Biochemist: The target is the ribonuclease P protein component from Gordonia: MNAQQTSRRLVRGDFGRTIKSGARVGSRDLTIHFLRVGSAWPDAAGVRKDVALVGGPWFGLIVSKAVGNSVVRHTVARRLRAAFAYLCDSVDLGETYVVIRARPSAATASSLELGKQLVQALKKMESR

The starting nanobody, numbered sequentially, is: EVQLVESGGGLVQAGGSLRLSCVASGINVNKAILAWYRQPPGNERDWVATIFMDETKYADSVKGRFTVSRDNAKNTLYLQMNSLEPEDTATYYCWDELTKIWGQGTLVTVSS

Computed backbone of the complex, before any changes:
Amino acid sequence: MNAQQTSRRLVRGDFGRTIKSGARVGSRDLTIHFLRVGSAWPDAAGVRKDVALVGGPWFGLIVSKAVGNSVVRHTVARRLRAAFAYLCDSVDLGETYVVIRARPSAATASSLELGKQLVQALKKMESR
Amino acid sequence: EVQLVESGGGLVQAGGSLRLSCVASGINVNKAILAWYRQPPGNERDWVATIFMDETKYADSVKGRFTVSRDNAKNTLYLQMNSLEPEDTATYYCWDELTKIWGQGTLVTVSS
């Protein structure tokens, strides 16, 4: 391990773009979107004005009230942040936007279960 | 590149204790999903325990006898094995969930 990859939270516009245009991978408790920043951004006609050029990855969570009360939602969010940090430590995600949406079932999923699902989602995305 | 190196195996009498170490590089032990597996002679590898964050899970056969811990400063995962039985004889491996990398293993022999 030479350098630890750091992530930043997504801003509002980046959430929508990632969900709409990113590769979508589903699991039992999660829906994950991956959107790679290309040389033409945010689209084929665009320029890279609204992207942090220092590199990615950029990370956002969607944990709605359907998942549970505020304590449950905080717990799920904390587990998912830890799982994402693990990915960043072990794999260079590069300039990639990642949005993780928790399904209601995530409320009863352990940290380990969510972590394994995120790992599997990344492997699925890499095989595309 | 992730590397995992196990050590601490050896010969121990039934009822005894042993602590195995797994020194990691290329990953942060504090953040990773790491597991211990064991391979008894002539058998397949069996899951022993998994640790992630503050959660640890154990196979039923080792609950109450084995404990997983970490030393973040040494980037090392431990398996404390107490009340050892001859059936615990195996080569013990650590394993990283994300990279699917195994260590080389350390042999534990429990004699009657």
């Amino acid at each position: 391990m030479n350098a630890q990859q750091t992530s930043r939270r997504l801003v509002r516009g980046d959430f929508g773009r990632t969900i709409k245009s990113g590769a979508r991978v589903g699991s039992r408790d999660l829906t994950i979107h991956f959107l790679r920043v290309g040389s033409a951004w945010p689209d084929a006609a665009g320029v890279r004005k609204d992207v942090a050029l220092v590199g990615g990855p950029w990370f956002g969570l969607i944990v709605s009230k359907a998942v549970g009360n505020s304590v449950v939602r905080h717990t799920v969010a904390r587990r998912l942040r830890a799982a994402f940090a693990y990915l960043c430590d072990s794999v260079d995600l590069g300039e990639t936007y990642v949005v993780i949406r928790a399904r209601p079932s995530a409320a009863t999923a352990s940290s380990l279960e969510l972590g394994k699902q995120l790992v599997q989602a990344l492997k699925k995305m890499e095989s595309r | 590149e992730v590397q995992l190196v196990e050590s601490g195996g050896g010969l121990v009498q039934a009822g005894g204790s042993l602590r195995l170490s797994c020194v990691a590089s290329g990953i942060n032990v504090n953040k990773a999903i790491l597991a211990w597996y064991r391979q008894p002679p002539g058998n397949e590898r069996d899951w022993v325990a998994t640790i992630f964050m503050d959660e640890t899970k154990y196979a039923d056969s080792v609950k109450g006898r084995f404990t997983v811990s970490r030393d973040n400063a040494k980037n090392t995962l431990y398996l404390q094995m107490n009340s050892l039985e001859p059936e615990d004889t195996a080569t013990y491996y650590c394993w990283d969930e994300l990279t699917k990398i195994w260590g080389q293993g350390t042999l534990v022999t429990v004699s009657s």

Structural biologist: The structures and binding effects may be plausible, but all are computed rather than measured.

Biochemist: What does I33L+F52W+K100D do?

Structural biologist: It is predicted to boost binding and becomes the baseline. D100 forms a salt bridge with target K123, replacing a meeting of like charges. The larger W52 adds target Y86 and G115, while L33 trades target L112 and G115 for V119. Any of these could contribute.

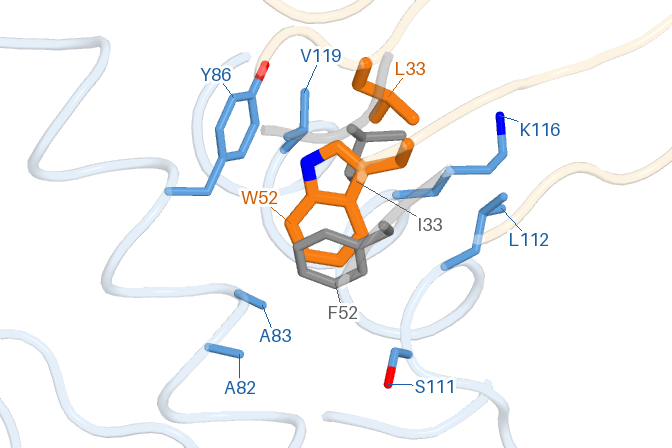
F52W and I33L near target Y86, L112 and V119, with old side chains gray, new ones orange and target residues blue. Here and below, any dashes link polar atoms that lie close in one sampled model; the discussion ignores those that don't recur across predictions.

Biochemist: And T50I+K57S+E97Q?

Structural biologist: The modelled interface deteriorates sharply, with no reliable placement of the binder. The mutations remove the charges that K57 and E97 pair with target E113 and K116, a plausible cause, though T50I may share the blame.

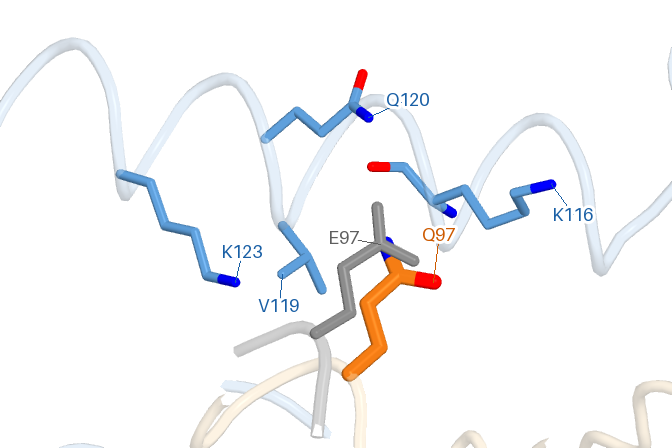
E97Q beside target K116, Q120 and K123.

Biochemist: What about K57N+D100F?

Structural biologist: This is expected to hurt badly. No trustworthy complex emerges, perhaps because neither asparagine nor phenylalanine can keep the baseline's salt bridges to target E113 and K123.

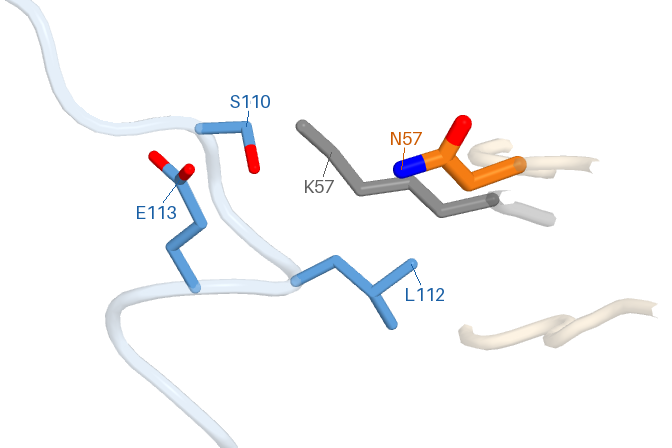
K57N near target S110, L112 and E113.

Biochemist: How does T50I+W95I fare?

Structural biologist: It is predicted to diminish binding greatly. I50 retains target L112 and reaches K116, but binder E97 loses its salt bridge to that lysine, so isoleucine may disturb the pairing. W95 only grazes target K123, and I95 makes no consistent contact, although tryptophan could be supporting the nanobody's own loop.

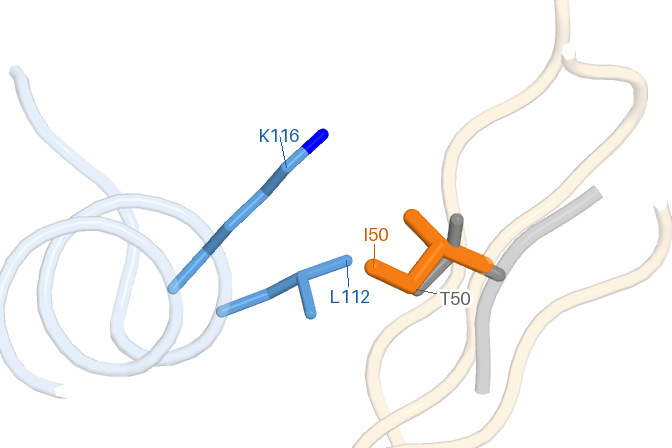
T50I beside target L112 and K116.

Biochemist: And A32T alone?

Structural biologist: The modelled interface improves, giving a new baseline. Threonine only brushes target Y86 and L87, so the benefit seems to come from rearranging CDR1, the first binding loop. The backbone hydrogen bond to target Y86 passes from binder L33 to N30, while binder I27 and the K31 backbone both engage target S90.

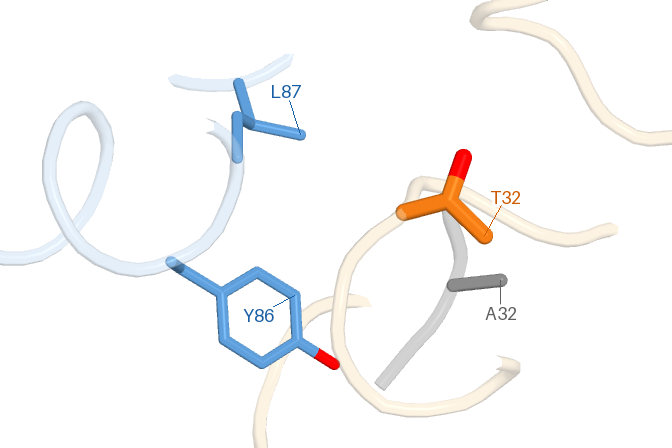
A32T next to target Y86 and L87.

Biochemist: What happens with V29A+L33F+E55D?

Structural biologist: Binding is predicted to diminish steeply, and the variant has no dependable pose. In the baseline, V29 and E55 touch the target lightly, whereas L33 rests against target K116 and V119. A rigid ring might crowd that spot, but its effect isn't isolated.

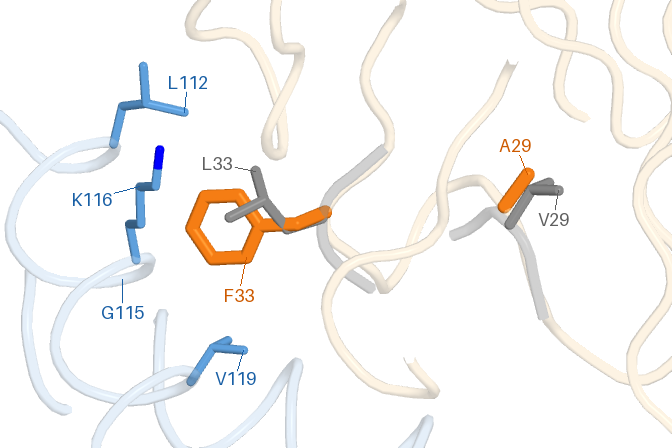
L33F and V29A with target L112, G115, K116 and V119.

Biochemist: And K31A+T32F+E55Q?

Structural biologist: That combination is expected to hurt severely, leaving the binder's position uncertain. Phenylalanine may be too bulky where T32 skims target Y86 and L87. K31 bonds to target S90 through its backbone, which alanine could in principle still do.

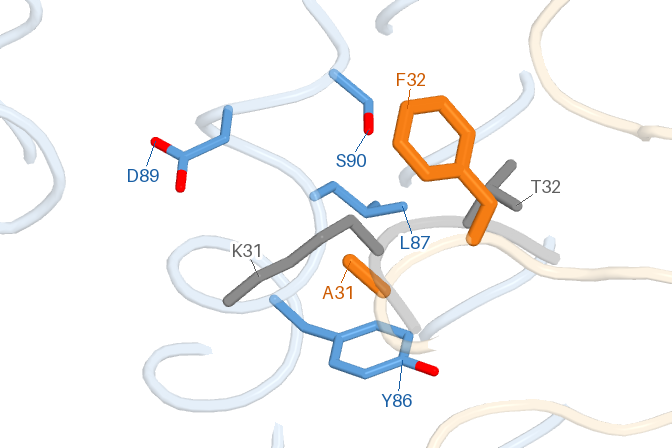
K31A and T32F, overlaid on the earlier design's pose, near target Y86, L87 and S90.

Biochemist: What does L98F do?

Structural biologist: The modelled interface deteriorates. The ring keeps target V91 and V119 and reaches L122 and K123, but leaves S90. Binder I27 also loses target S90, and binder E97 loses target V119. Leucine apparently fits this hydrophobic patch with less disturbance to its surroundings.

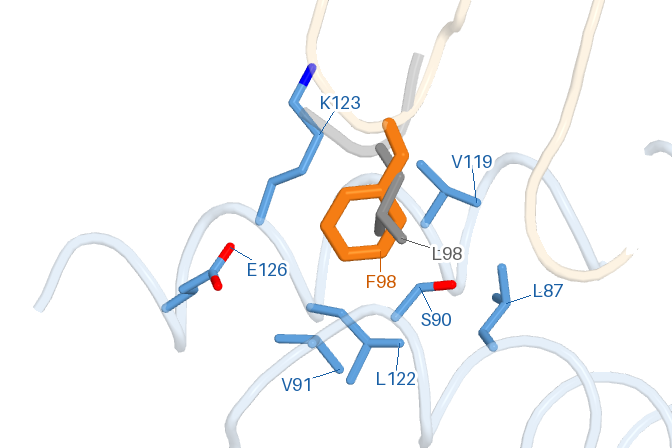
L98F among target S90, V91, V119, L122 and K123.

Biochemist: How about I27T+W52F?

Structural biologist: This pair is expected to help, and is carried forward. The restored F52 covers target A83, Y86, L87, S111, L112 and G115, much as tryptophan does. Binder M53 gains target A83, and binder E55 gains a hydrogen bond to the target's S111 backbone. The smaller ring may let its neighbours settle closer, though T27, now only grazing target S90, could also contribute.

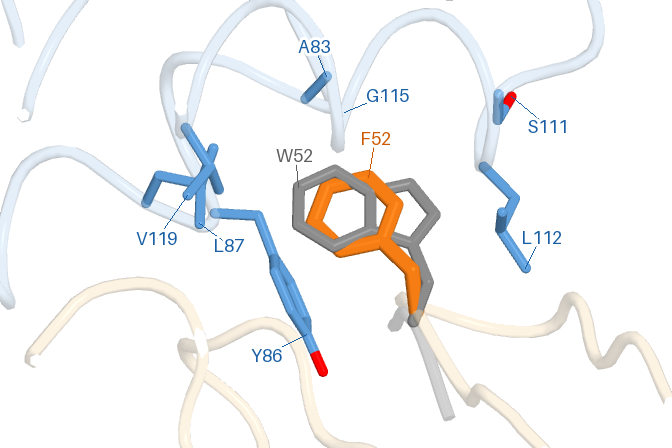
W52F against target A83, Y86, L87, S111 and L112.

Biochemist: And N30D+K31Y?

Structural biologist: It is predicted to diminish binding substantially. Both backbone hydrogen bonds survive, but tyrosine merely leans on target D89, where K31 now makes a salt bridge. Removing a positive charge while adding a negative one near that aspartate may be the cost.

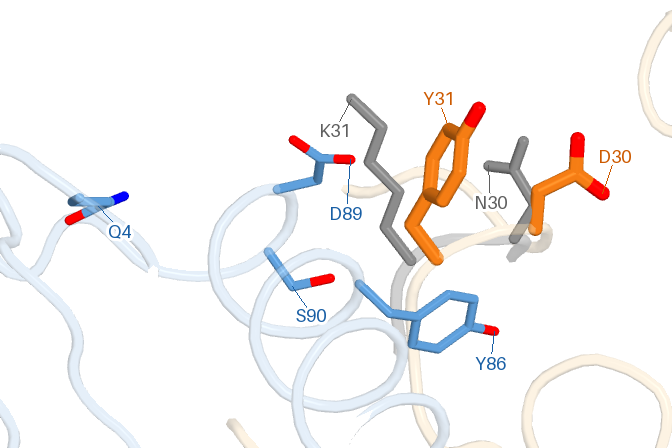
K31Y and N30D beside target Y86, D89 and S90.

Biochemist: What about F52S by itself?

Structural biologist: The modelled interface deteriorates drastically, and no convincing pose remains. F52 spans two target helices, touching Y86 on one and L112 on the other. Small, polar serine presumably leaves that largely hydrophobic surface unfilled.

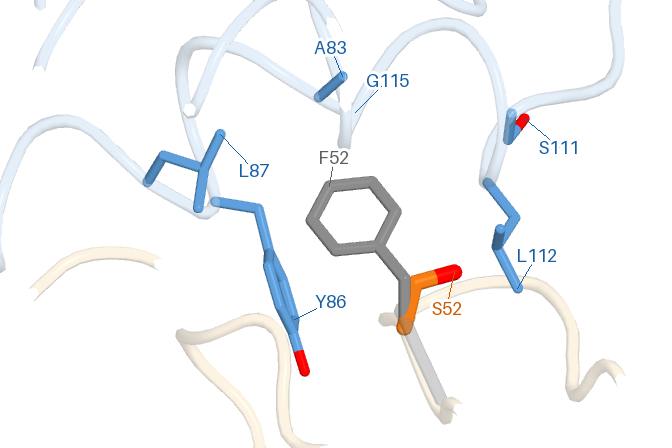
F52S, overlaid on the earlier design's pose, with target A83, Y86, L87 and L112.

Biochemist: And T50S+D100G?

Structural biologist: Predicted binding is about unchanged, so the baseline stays. Serine loosens the contact with target L112, and glycine gives up what is by now a faint touch on target K123. Binder E97 still lies against target K116 but loses the salt bridge, suggesting that bridge is dispensable here.

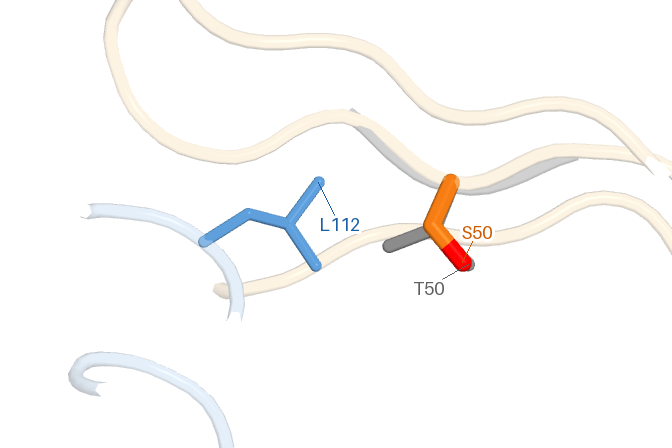
T50S next to target L112.

Biochemist: What comes of K31R+T32A+K57E?

Structural biologist: These are expected to hurt considerably, even though R31 keeps the salt bridge to target D89 and E57 gains one to target K116. The backbone bond to target Y86 returns from binder N30 to L33, while binder F52 and M53 lose target L87 and A83, respectively. Alanine may undo the loop arrangement seen with T32, though all three mutations remain suspects.

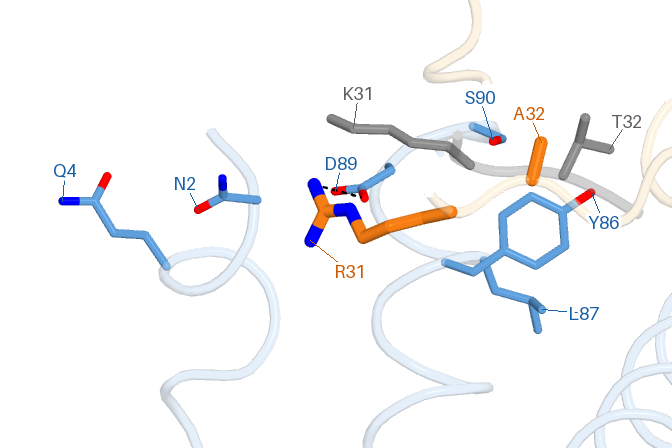
K31R and T32A near target Y86, L87, D89 and S90.

Biochemist: And F52L+L98K?

Structural biologist: Binding is predicted to diminish sharply, with no credible complex to inspect. Leucine offers less surface than the ring at 52, and lysine brings a charge to where L98 meets target V91, V119 and L122. Either could undermine the hydrophobic packing.

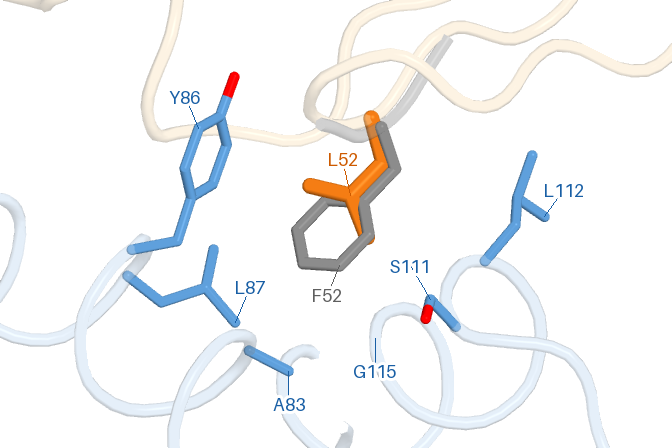
F52L, overlaid on the earlier design's pose, with target A83, Y86, L87 and L112.

Biochemist: How does K31A+F52Y compare?

Structural biologist: The modelled interface deteriorates severely, and the binder cannot be placed with confidence. Alanine forfeits the salt bridge to target D89, while tyrosine may push a hydroxyl into the snug site around F52. Burying that group without a partner would be costly.

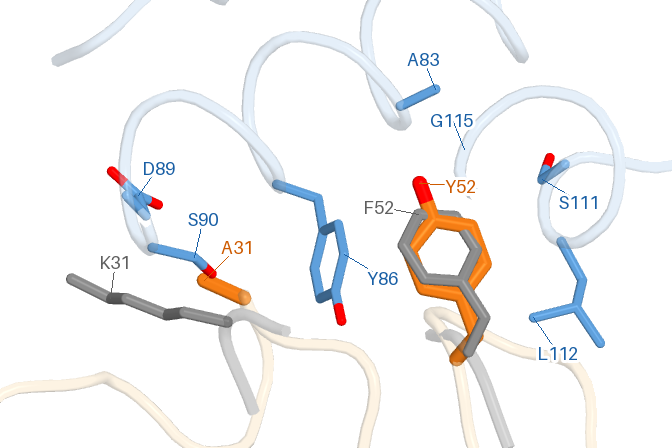
F52Y and K31A with target Y86, D89, S90 and L112.

Biochemist: And K31S alone?

Structural biologist: It is expected to make little difference, and the baseline keeps K31. Serine loses the salt bridge to target D89, but retains the backbone bond to target S90 and adds another hydrogen bond there. That may compensate, so lost charge alone is a doubtful explanation for the variants carrying K31Y or K31A.

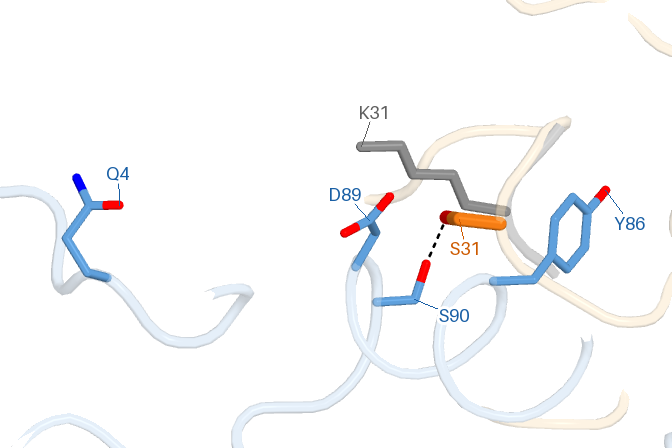
K31S beside target Y86, D89 and S90.

Biochemist: What about T27V+N30V+T56E?

Structural biologist: This is predicted to diminish binding. V30 loses the backbone hydrogen bond to target Y86, perhaps because branched valine shifts the loop. V27 drifts from target S90, and E56, like threonine, only brushes target L112.

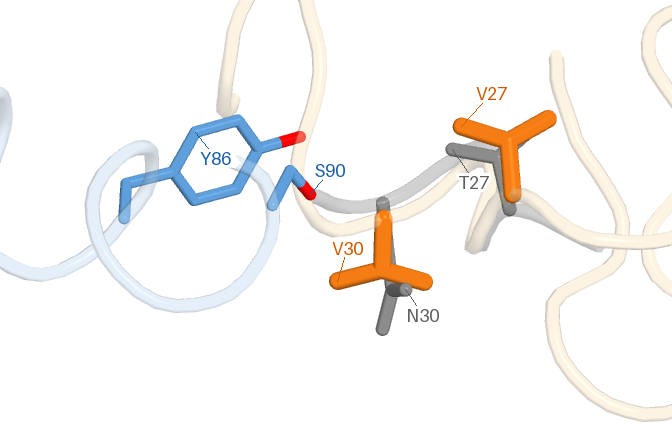
N30V and T27V near target Y86 and S90.

Biochemist: Which design comes out best overall?

Structural biologist: The one carrying I27T+A32T+I33L+K100D, predicted to bind far better than the start: EVQLVESGGGLVQAGGSLRLSCVASGTNVNKTLLAWYRQPPGNERDWVATIFMDETKYADSVKGRFTVSRDNAKNTLYLQMNSLEPEDTATYYCWDELTDIWGQGTLVTVSS

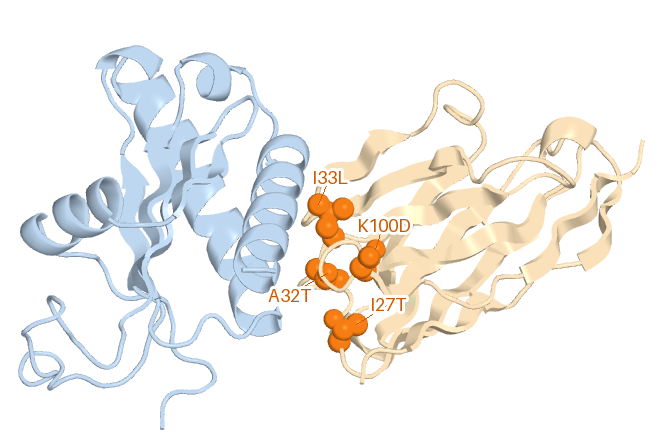
The whole final complex, with the target pale blue, the binder pale orange and side chains that differ from the start as orange spheres.

Biochemist: So what does this target want from a binder?

Structural biologist: The predictions favor two well-fitted hydrophobic anchors. One is phenylalanine at 52, between target Y86 and L112, where tryptophan is also accommodated. The other is leucine at 98, against target V91, V119 and L122. Binder L33 and M53 extend that packing.

Around them, they favor threonine at 32, with backbone bonds from binder N30 and K31 to target Y86 and S90. Binder E55 bonds to the target backbone at S111 and L112, framework R70 to target Y86, and acidic E97 engages target K116, Q120 and K123. There is some latitude: serine is tolerated at 31, as is serine at 50 together with glycine at 100.

The clearest things to avoid are serine at 52 and phenylalanine at 98. With less certainty, because they appear only in combinations, the predictions also disfavor leucine or tyrosine at 52, lysine at 98, aromatic rings at 32 or 33, isoleucine at 50 and replacing K57.